# Substitutions in a nanobody against an AcrR family regulator

The target is an AcrR family transcriptional regulator from Nocardiopsis.

Target sequence: MTGSDLTEKPVPARTSAPRWTASALRRRPAQRRSLERVERLLHACAELLDEVGYFRLTTTEVARRADLPIGTLYQFFTDKNGLVRALAARNLELYGDRLQESLRAAGAGDWTEVAVLAVDEYVRMRRTVPGFGVLDFDPPEPEEDASCRPLPRPGGNALVAERLLEVGTAVLGEDRDPATDRRVLVAVEAADAVLALAFRTDPGGAPELVAECKDLLRAYLGGAAG

Starting nanobody, numbered sequentially along its chain: EVQLVESGGGVVQPGGSLRLSCAASGFKLQLHSMSWVRQAPGKGPEWVSSILGVAGLTLYADSVKGRFTISRDNSKNTLYLQMNSLRPEDTALYYCAKENVAEFIYDYSSQGTLVTVSS

Predicted structure:
Amino acid sequence: MTGSDLTEKPVPARTSAPRWTASALRRRPAQRRSLERVERLLHACAELLDEVGYFRLTTTEVARRADLPIGTLYQFFTDKNGLVRALAARNLELYGDRLQESLRAAGAGDWTEVAVLAVDEYVRMRRTVPGFGVLDFDPPEPEEDASCRPLPRPGGNALVAERLLEVGTAVLGEDRDPATDRRVLVAVEAADAVLALAFRTDPGGAPELVAECKDLLRAYLGGAAG
Amino acid sequence: EVQLVESGGGVVQPGGSLRLSCAASGFKLQLHSMSWVRQAPGKGPEWVSSILGVAGLTLYADSVKGRFTISRDNSKNTLYLQMNSLRPEDTALYYCAKENVAEFIYDYSSQGTLVTVSS
């Protein structure tokens, strides 16, 4: 039997472009309910990380805090490592989306402006996002498994650099290029070190060290022909 | 520019299998939450499956759980939906979509590929 009666997608407002380009879809209520349960579990996990740390965190307490049966948690996550990896992934996604919004609102025009706003968003998340001070973007290292030969995996800073390159090139209207890729990765590694010191010195991030981080990144990224 | 291009639809008998593909360009698929959504004739859109962010958590609608498998190949920047044990009620236009987490909406979708399950 044919599918000749297919209807158009229930889609976000469309421009004059083809239906599949530049359009946004709203989530259906059924999709939202499943994802809301995952988000409740991740939020509970994040709050408990602030309260008890990674070592004392348990899936039982996460489910209780989220007001969900433990069985519901195990529908989504095998163990607490899986839960924590999902939280780290969510943090990176949120960081990139918020940064893109901030860059567009500011009219960022070069990589030094991207870097400064990237530092600001990281500091803001460290201050306002539950659990982010305990677990930022670093997924836990995979457990070694004799039956598994994992492909090389990027470290947390490599994932952050890739997200920044994606967001920055989109906002700046640039193509990817290996020299810029290397410079952004170096900038992320340097910023990670200085920001780690800033938050180790003061839980809110020592203001003078955050400022030094920005100065370092301006000098490095501004010194290239850019 | 962000683009999502799907393929793999077709006509199949009940109990059969199909694999849908969705090739992404303009972004790194592994860094974003991605979904498959379907729309059956005369009905509104129905969420089918998602793969979430870097962690790759997979979620399924109850109607497809155990029969469908979402996956991705990061080296090819491509999302997949393996559909097994297909039923006539799986007949629909299938889309892949990219999520914008900060706004809780899908901001890009493919045009859709038709899957028809009939004897």

All structures and outcomes here are computed predictions, and none has been confirmed by experiment.

## Step 1: V54→I, L57→I, V101→L, I105→L

These conservative substitutions in CDR2 and CDR3 leave predicted affinity about level. L101 adds the target's R90 and L94 to valine's contacts, while I54 settles against target L159 and L105 reaches target R26. However, I57 keeps only F77 of the target's hydrophobic V38, F76 and F77 patch. Gains and losses may cancel, and the starting design remains the baseline.

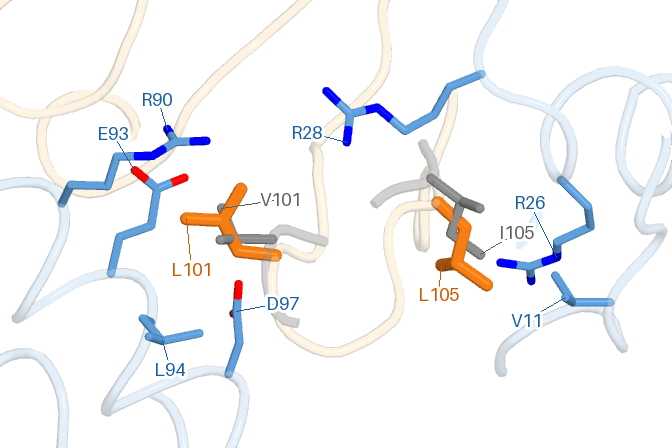
V101→L and I105→L near target R26, R90, E93 and L94, with old side chains in gray, new ones in orange and target residues in blue. These views use one predicted model apiece and draw its polar contacts as dashes; the text counts only contacts that most of the models share.

## Step 2: H32→F, G53→N, V101→I, Y106→W

This variant is predicted to bind far worse and is dropped. In the baseline, H32 and Y106 hydrogen-bond to the target's E166 and Q31, respectively. Phenylalanine cannot replace histidine's polar bond, which may contribute, but the new complex is too uncertain to reveal a cause.

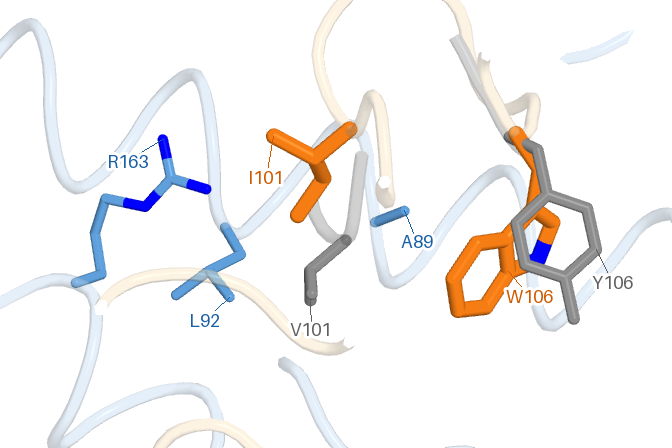
Y106→W and V101→I, with the old binder overlaid on the new pose, near target A89, L92 and R163.

## Step 3: F27→K, G53→R, V54→L, Y108→L

Predicted affinity falls sharply with this set, so the baseline stays. The substitutions remove the CDR1 ring that rests on target E166 and put a long, charged side chain where G53 skims target A89 and E93. Either could be disruptive, though no reliable placement of the nanobody emerges to confirm it.

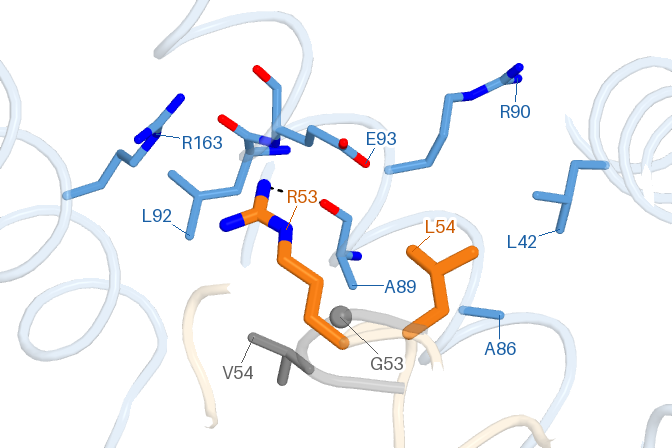
V54→L and G53→R, with the old binder overlaid on the new pose, near target A89, L92 and E93.

## Step 4: L52→Q, A55→V, L57→F, Y106→H

The modelled interaction gets much weaker, and the set is discarded. In CDR2, Q52 trades hydrophobic contact with target L35 for a hydrogen bond to the backbone of target A86. V55 loses the target's A86, while F57 picks it up and lets go of target F76. In CDR3, H106 lacks tyrosine's bond to target Q31 and only grazes target L25. Poorer nonpolar packing is a plausible cause, although no single substitution can be blamed.

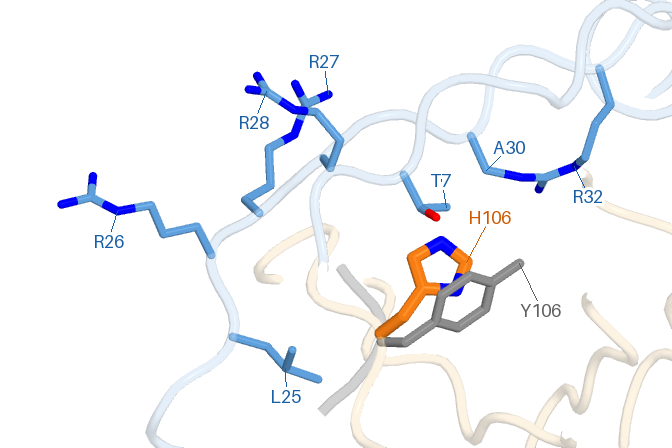
Y106→H beside target L25, R26, R28 and R32.

## Step 5: L31→D, H32→F, G53→A, D107→P

Together these rank far below the baseline, which is retained. The nanobody's L31 normally lies against target E162 and R163, so aspartate could bring like charges together. F32 again removes the group that bonds to target E166, and proline restricts the CDR3 backbone. These remain chemical guesses, since the variant has no dependable binding geometry.

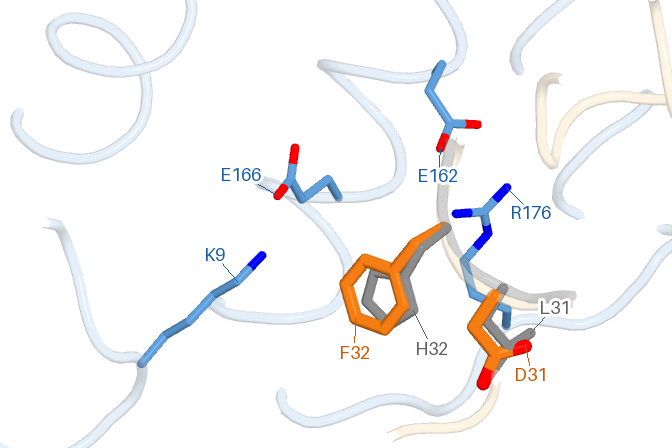
L31→D and H32→F, with the old binder overlaid on the new pose, near target E162, E166 and R176.

## Step 6: L29→V, G53→E, V101→L, F104→N

Predicted affinity rises, and this variant becomes the baseline. The longer L101 spans the target's R90, E93 and L94 while keeping its backbone hydrogen bond to target D97. As the nanobody shifts, its N100 gains contacts with target D97 and E101. Neither V29 nor N104 touches the target consistently, and E53 rests on target A89 with its negative charge near target E93.

Leucine's extra packing is an appealing explanation, but it also appeared in step 1 without a net gain, so the credit stays with the group.

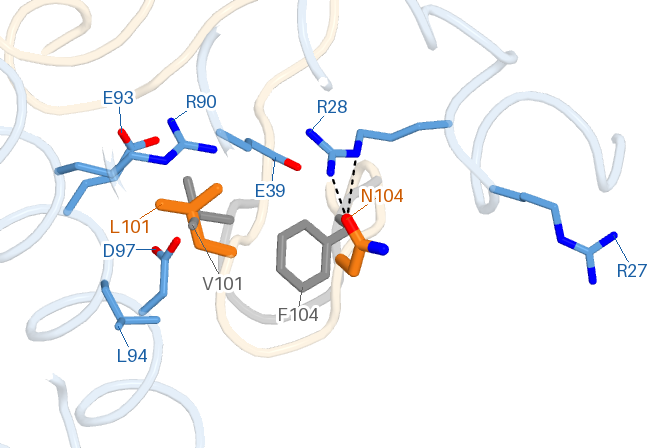
V101→L and F104→N with target R27, R28, R90, E93, L94 and D97.

## Step 7: E53→G

With glycine restored, the nanobody is expected to be a much stronger binder, and the change is carried forward. Position 53 gives up its contact with target A89 but no longer holds a carboxylate beside target E93. The nanobody shifts, and its Y60 backbone gains a hydrogen bond to target S34. Relief of repulsion, crowding or both may explain the gain. This single substitution also shows that step 6 advanced despite E53.

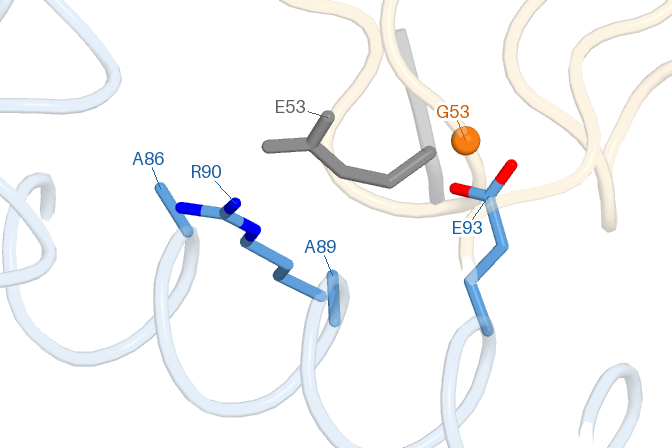
E53→G facing target A86, A89, R90 and E93.

## Step 8: V54→I, A55→S, N104→G, I105→G

This combination ranks far lower and is set aside. I54 extends from the target's L159 to its A89 and L92, and S55 still touches target A86. The visible losses are in CDR3, where the current baseline's N104 hydrogen-bonds to target R28 and its I105 leans on target R26. Adjacent glycines give up those interactions and may also loosen the loop.

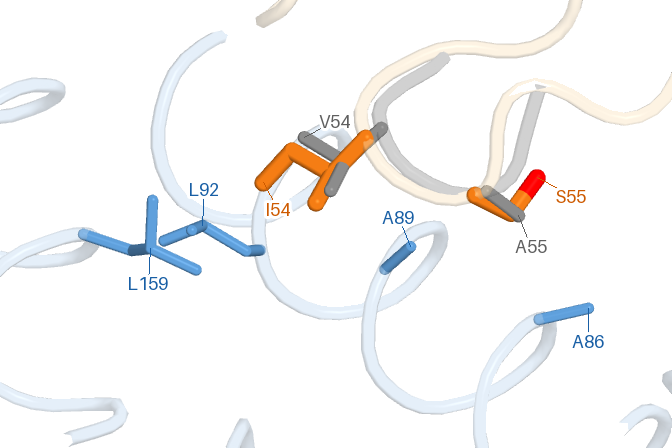
V54→I and A55→S beside target A86, A89, L92 and L159.

## Step 9: L31→G, S33→W, L57→G, N100→V

A steep drop in predicted affinity follows these substitutions, and none is kept. The glycines strip away leucines that cover the target's E162 and R163 and its V38, F76 and F77 patch. Bulky tryptophan replaces a small serine bonded to target E93. Any of these might matter, but the new contacts cannot be modelled with confidence.

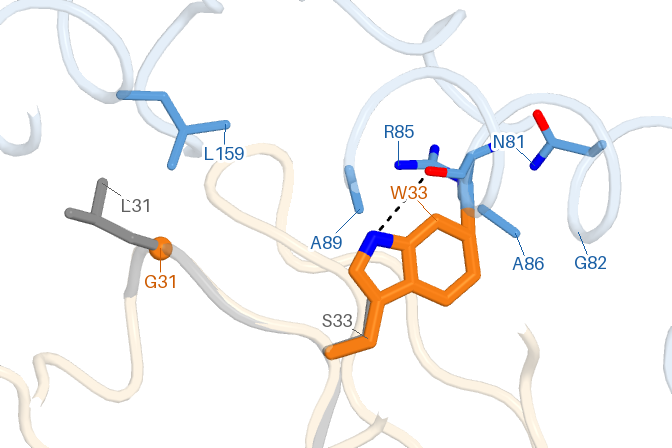
L31→G and S33→W, with the old binder overlaid on the new pose, near target R85, A86, A89 and L159.

## Step 10: L31→W

Tryptophan at this CDR1 position is predicted to bind about as well as leucine. Its ring keeps the target's E162 and R163 and adds L159 and E166. Meanwhile, the nanobody's K28 loses its salt bridge to target E162, and H32 loses its hydrogen bond to target E166. Broader packing seems to be paid for in polar contacts, and the baseline keeps L31.

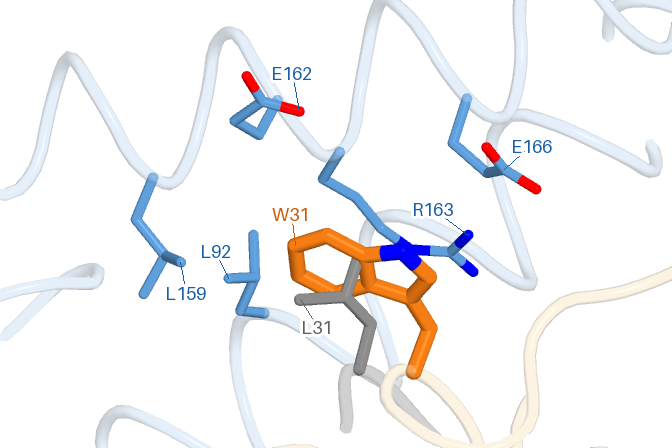
L31→W among target L159, E162, R163 and E166.

## Step 11: F27→Y, H32→Q, A55→L, I105→D

Here the modelled interaction gets weaker, leaving the baseline in place. Y27 only brushes target E166, and Q32 leaves that residue to hydrogen-bond with target R163. D105 swaps packing on target R26 for a salt bridge to target R19, and the neighbouring Y106 loses its backbone bond to target R26. The new contacts, including L55 against target R85, apparently do not make up for those lost.

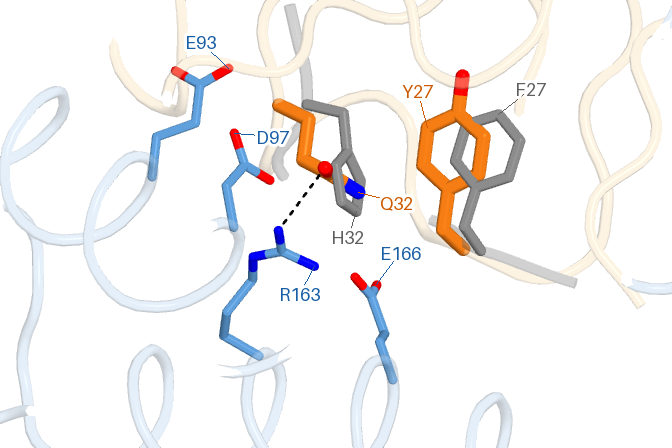
H32→Q and F27→Y near target E93, R163 and E166.

## Step 12: S33→P, S35→M, I105→P, D107→E

The result is expected to be a far weaker binder and is not carried forward. Proline has neither a hydroxyl nor a backbone NH, so it is poorly equipped to reproduce S33's bonds to target E93. A second proline could distort CDR3 where I105 meets target R26. The predicted complex is too unreliable to test either idea.

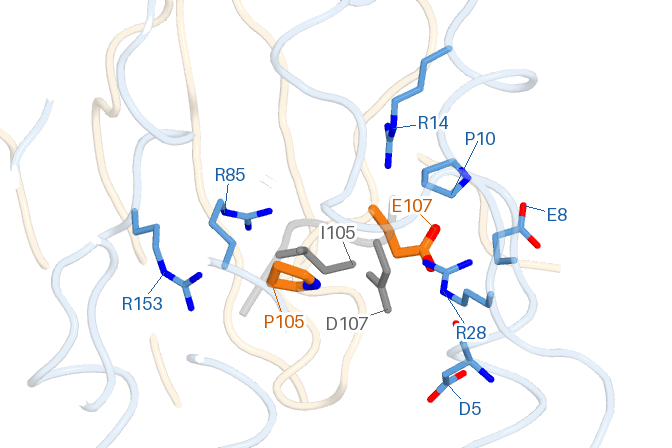
D107→E and I105→P, with the old binder overlaid on the new pose, near target D5, E8, R14 and R28.

## Step 13: Y106→I

Isoleucine leaves the ranking essentially unchanged, so tyrosine stays. I106 no longer touches target P29, but it preserves packing against target R26 and R28 and the main-chain hydrogen bond to R26. That bond needs no particular side-chain group, which may explain why the ring is dispensable.

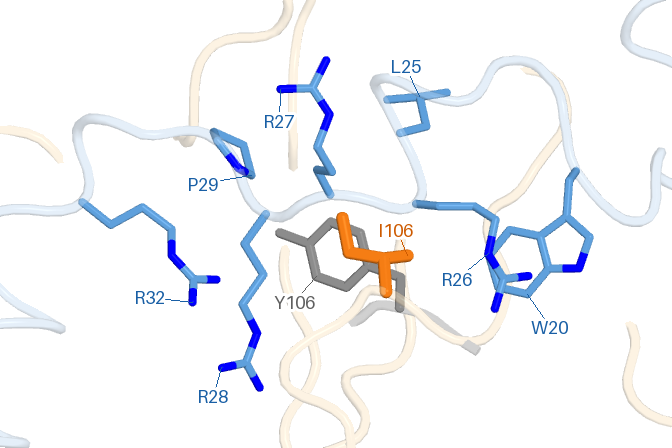
Y106→I alongside target R26, R28 and P29.

## Step 14: Y106→F

Predicted affinity holds steady when the tyrosine loses its hydroxyl. F106 retains the contacts with target R26, R28 and P29, including the backbone bond, and adds target L25. With step 13, this suggests that various large hydrophobic side chains serve here. The baseline is unchanged.

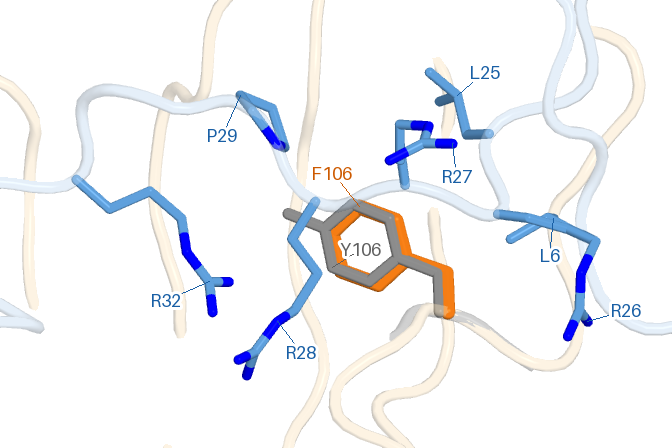
Y106→F alongside target L25, R26, R28 and P29.

## Step 15: S33→R

Arginine at this CDR1 position makes little difference to the modelled interaction and is not adopted. Serine's hydrogen bonds to target E93 disappear, and the longer side chain instead lies against target L35 and forms a salt bridge with target E39. In the shifted complex, one acidic partner appears to stand in for another.

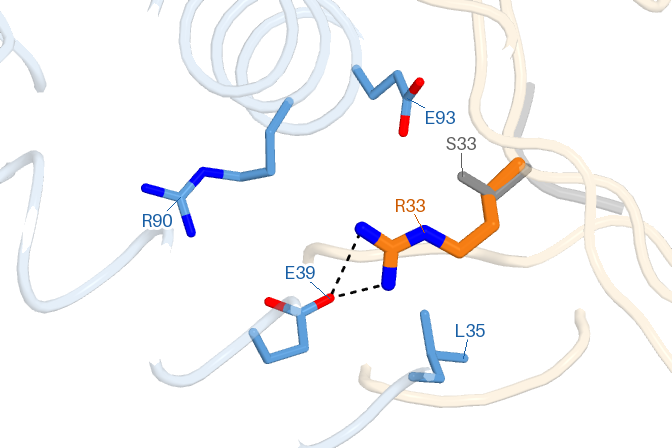
S33→R with target L35, E39, R90 and E93.

## Step 16: G53→L

The leucine variant is predicted to bind worse, so glycine remains. L53 presses against target A89 and E93, but the nanobody moves and its A55 loses contact with target A86. Since uncharged leucine also ranks below glycine, repulsion is probably only part of glutamate's problem. The site may lack room, or the loop may need glycine's backbone freedom.

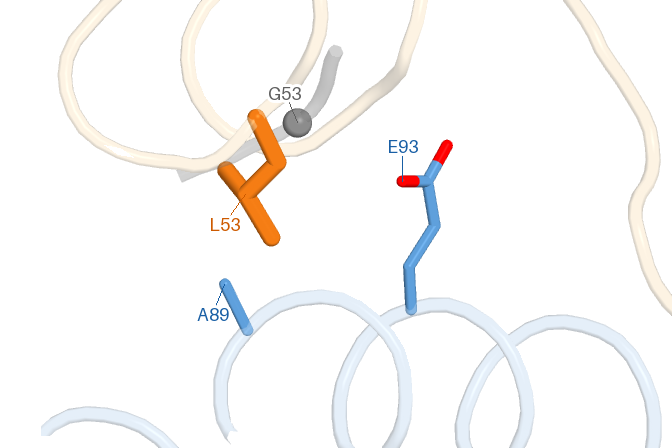
G53→L facing target A89 and E93.

## Step 17: A102→I

Predicted affinity falls a long way with this CDR3 substitution, and alanine is kept. I102 retains the target's D97 and R98 and also reaches its E101. However, the nanobody shifts, and its E99 loses a salt bridge to target R32. The branched side chain may push the loop out of position, though the contacts alone do not fully explain so large a drop.

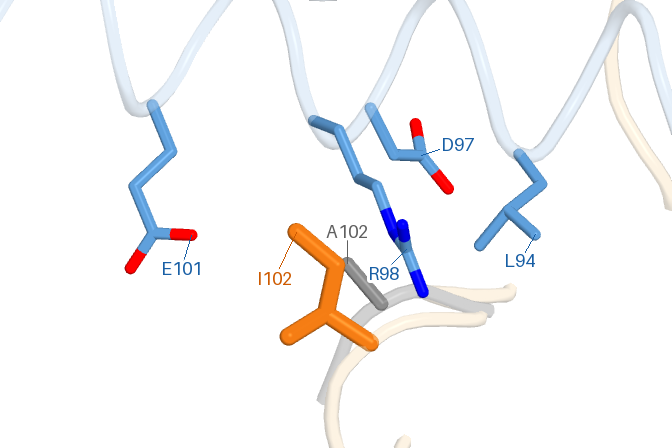
A102→I beside target L94, D97, R98 and E101.

## The final design

The best design is the baseline from step 7, which carries L29→V, V101→L and F104→N. It ranks far above the start, and its interface is predicted with confidence.

Final sequence: EVQLVESGGGVVQPGGSLRLSCAASGFKVQLHSMSWVRQAPGKGPEWVSSILGVAGLTLYADSVKGRFTISRDNSKNTLYLQMNSLRPEDTALYYCAKENLAENIYDYSSQGTLVTVSS

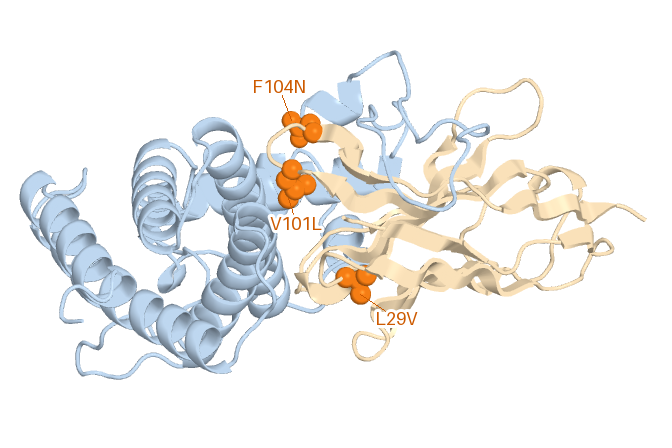
The whole final complex, with the target in pale blue, the nanobody in pale orange and the side chains that differ from the start as orange spheres.

## What this target wants from a binder

In CDR1, the predictions favor polar partners for the target's acidic residues: K28 for E162, H32 for E166 and S33 for E93, with the nanobody's F27 and L31 packing alongside. Tryptophan at 31 and arginine at 33 are tolerated without gain. In and around CDR2, they favor leucines at 52, 57 and 59 over the target's hydrophobic L35, V38, F76 and F77, although none is tested alone.

In CDR3, the preferred arrangement has L101 against target R90, E93 and L94, followed by a small alanine at 102. The nanobody's acidic E99 pairs with target R28 and R32, and its polar N104 also bonds to R28. I105 and a large hydrophobic residue at 106 lie against target R26, with a backbone hydrogen bond from 106.

The clearest things to avoid are glutamate or leucine in place of G53 and isoleucine in place of A102, which all add contacts yet lower predicted affinity. Sets that put glycine or proline at contact positions, or that replace H32, also rank lower, though the blame is shared. Overall, the predictions favor keeping 53 and 102 small and preserving the polar bonds around the hydrophobic contacts.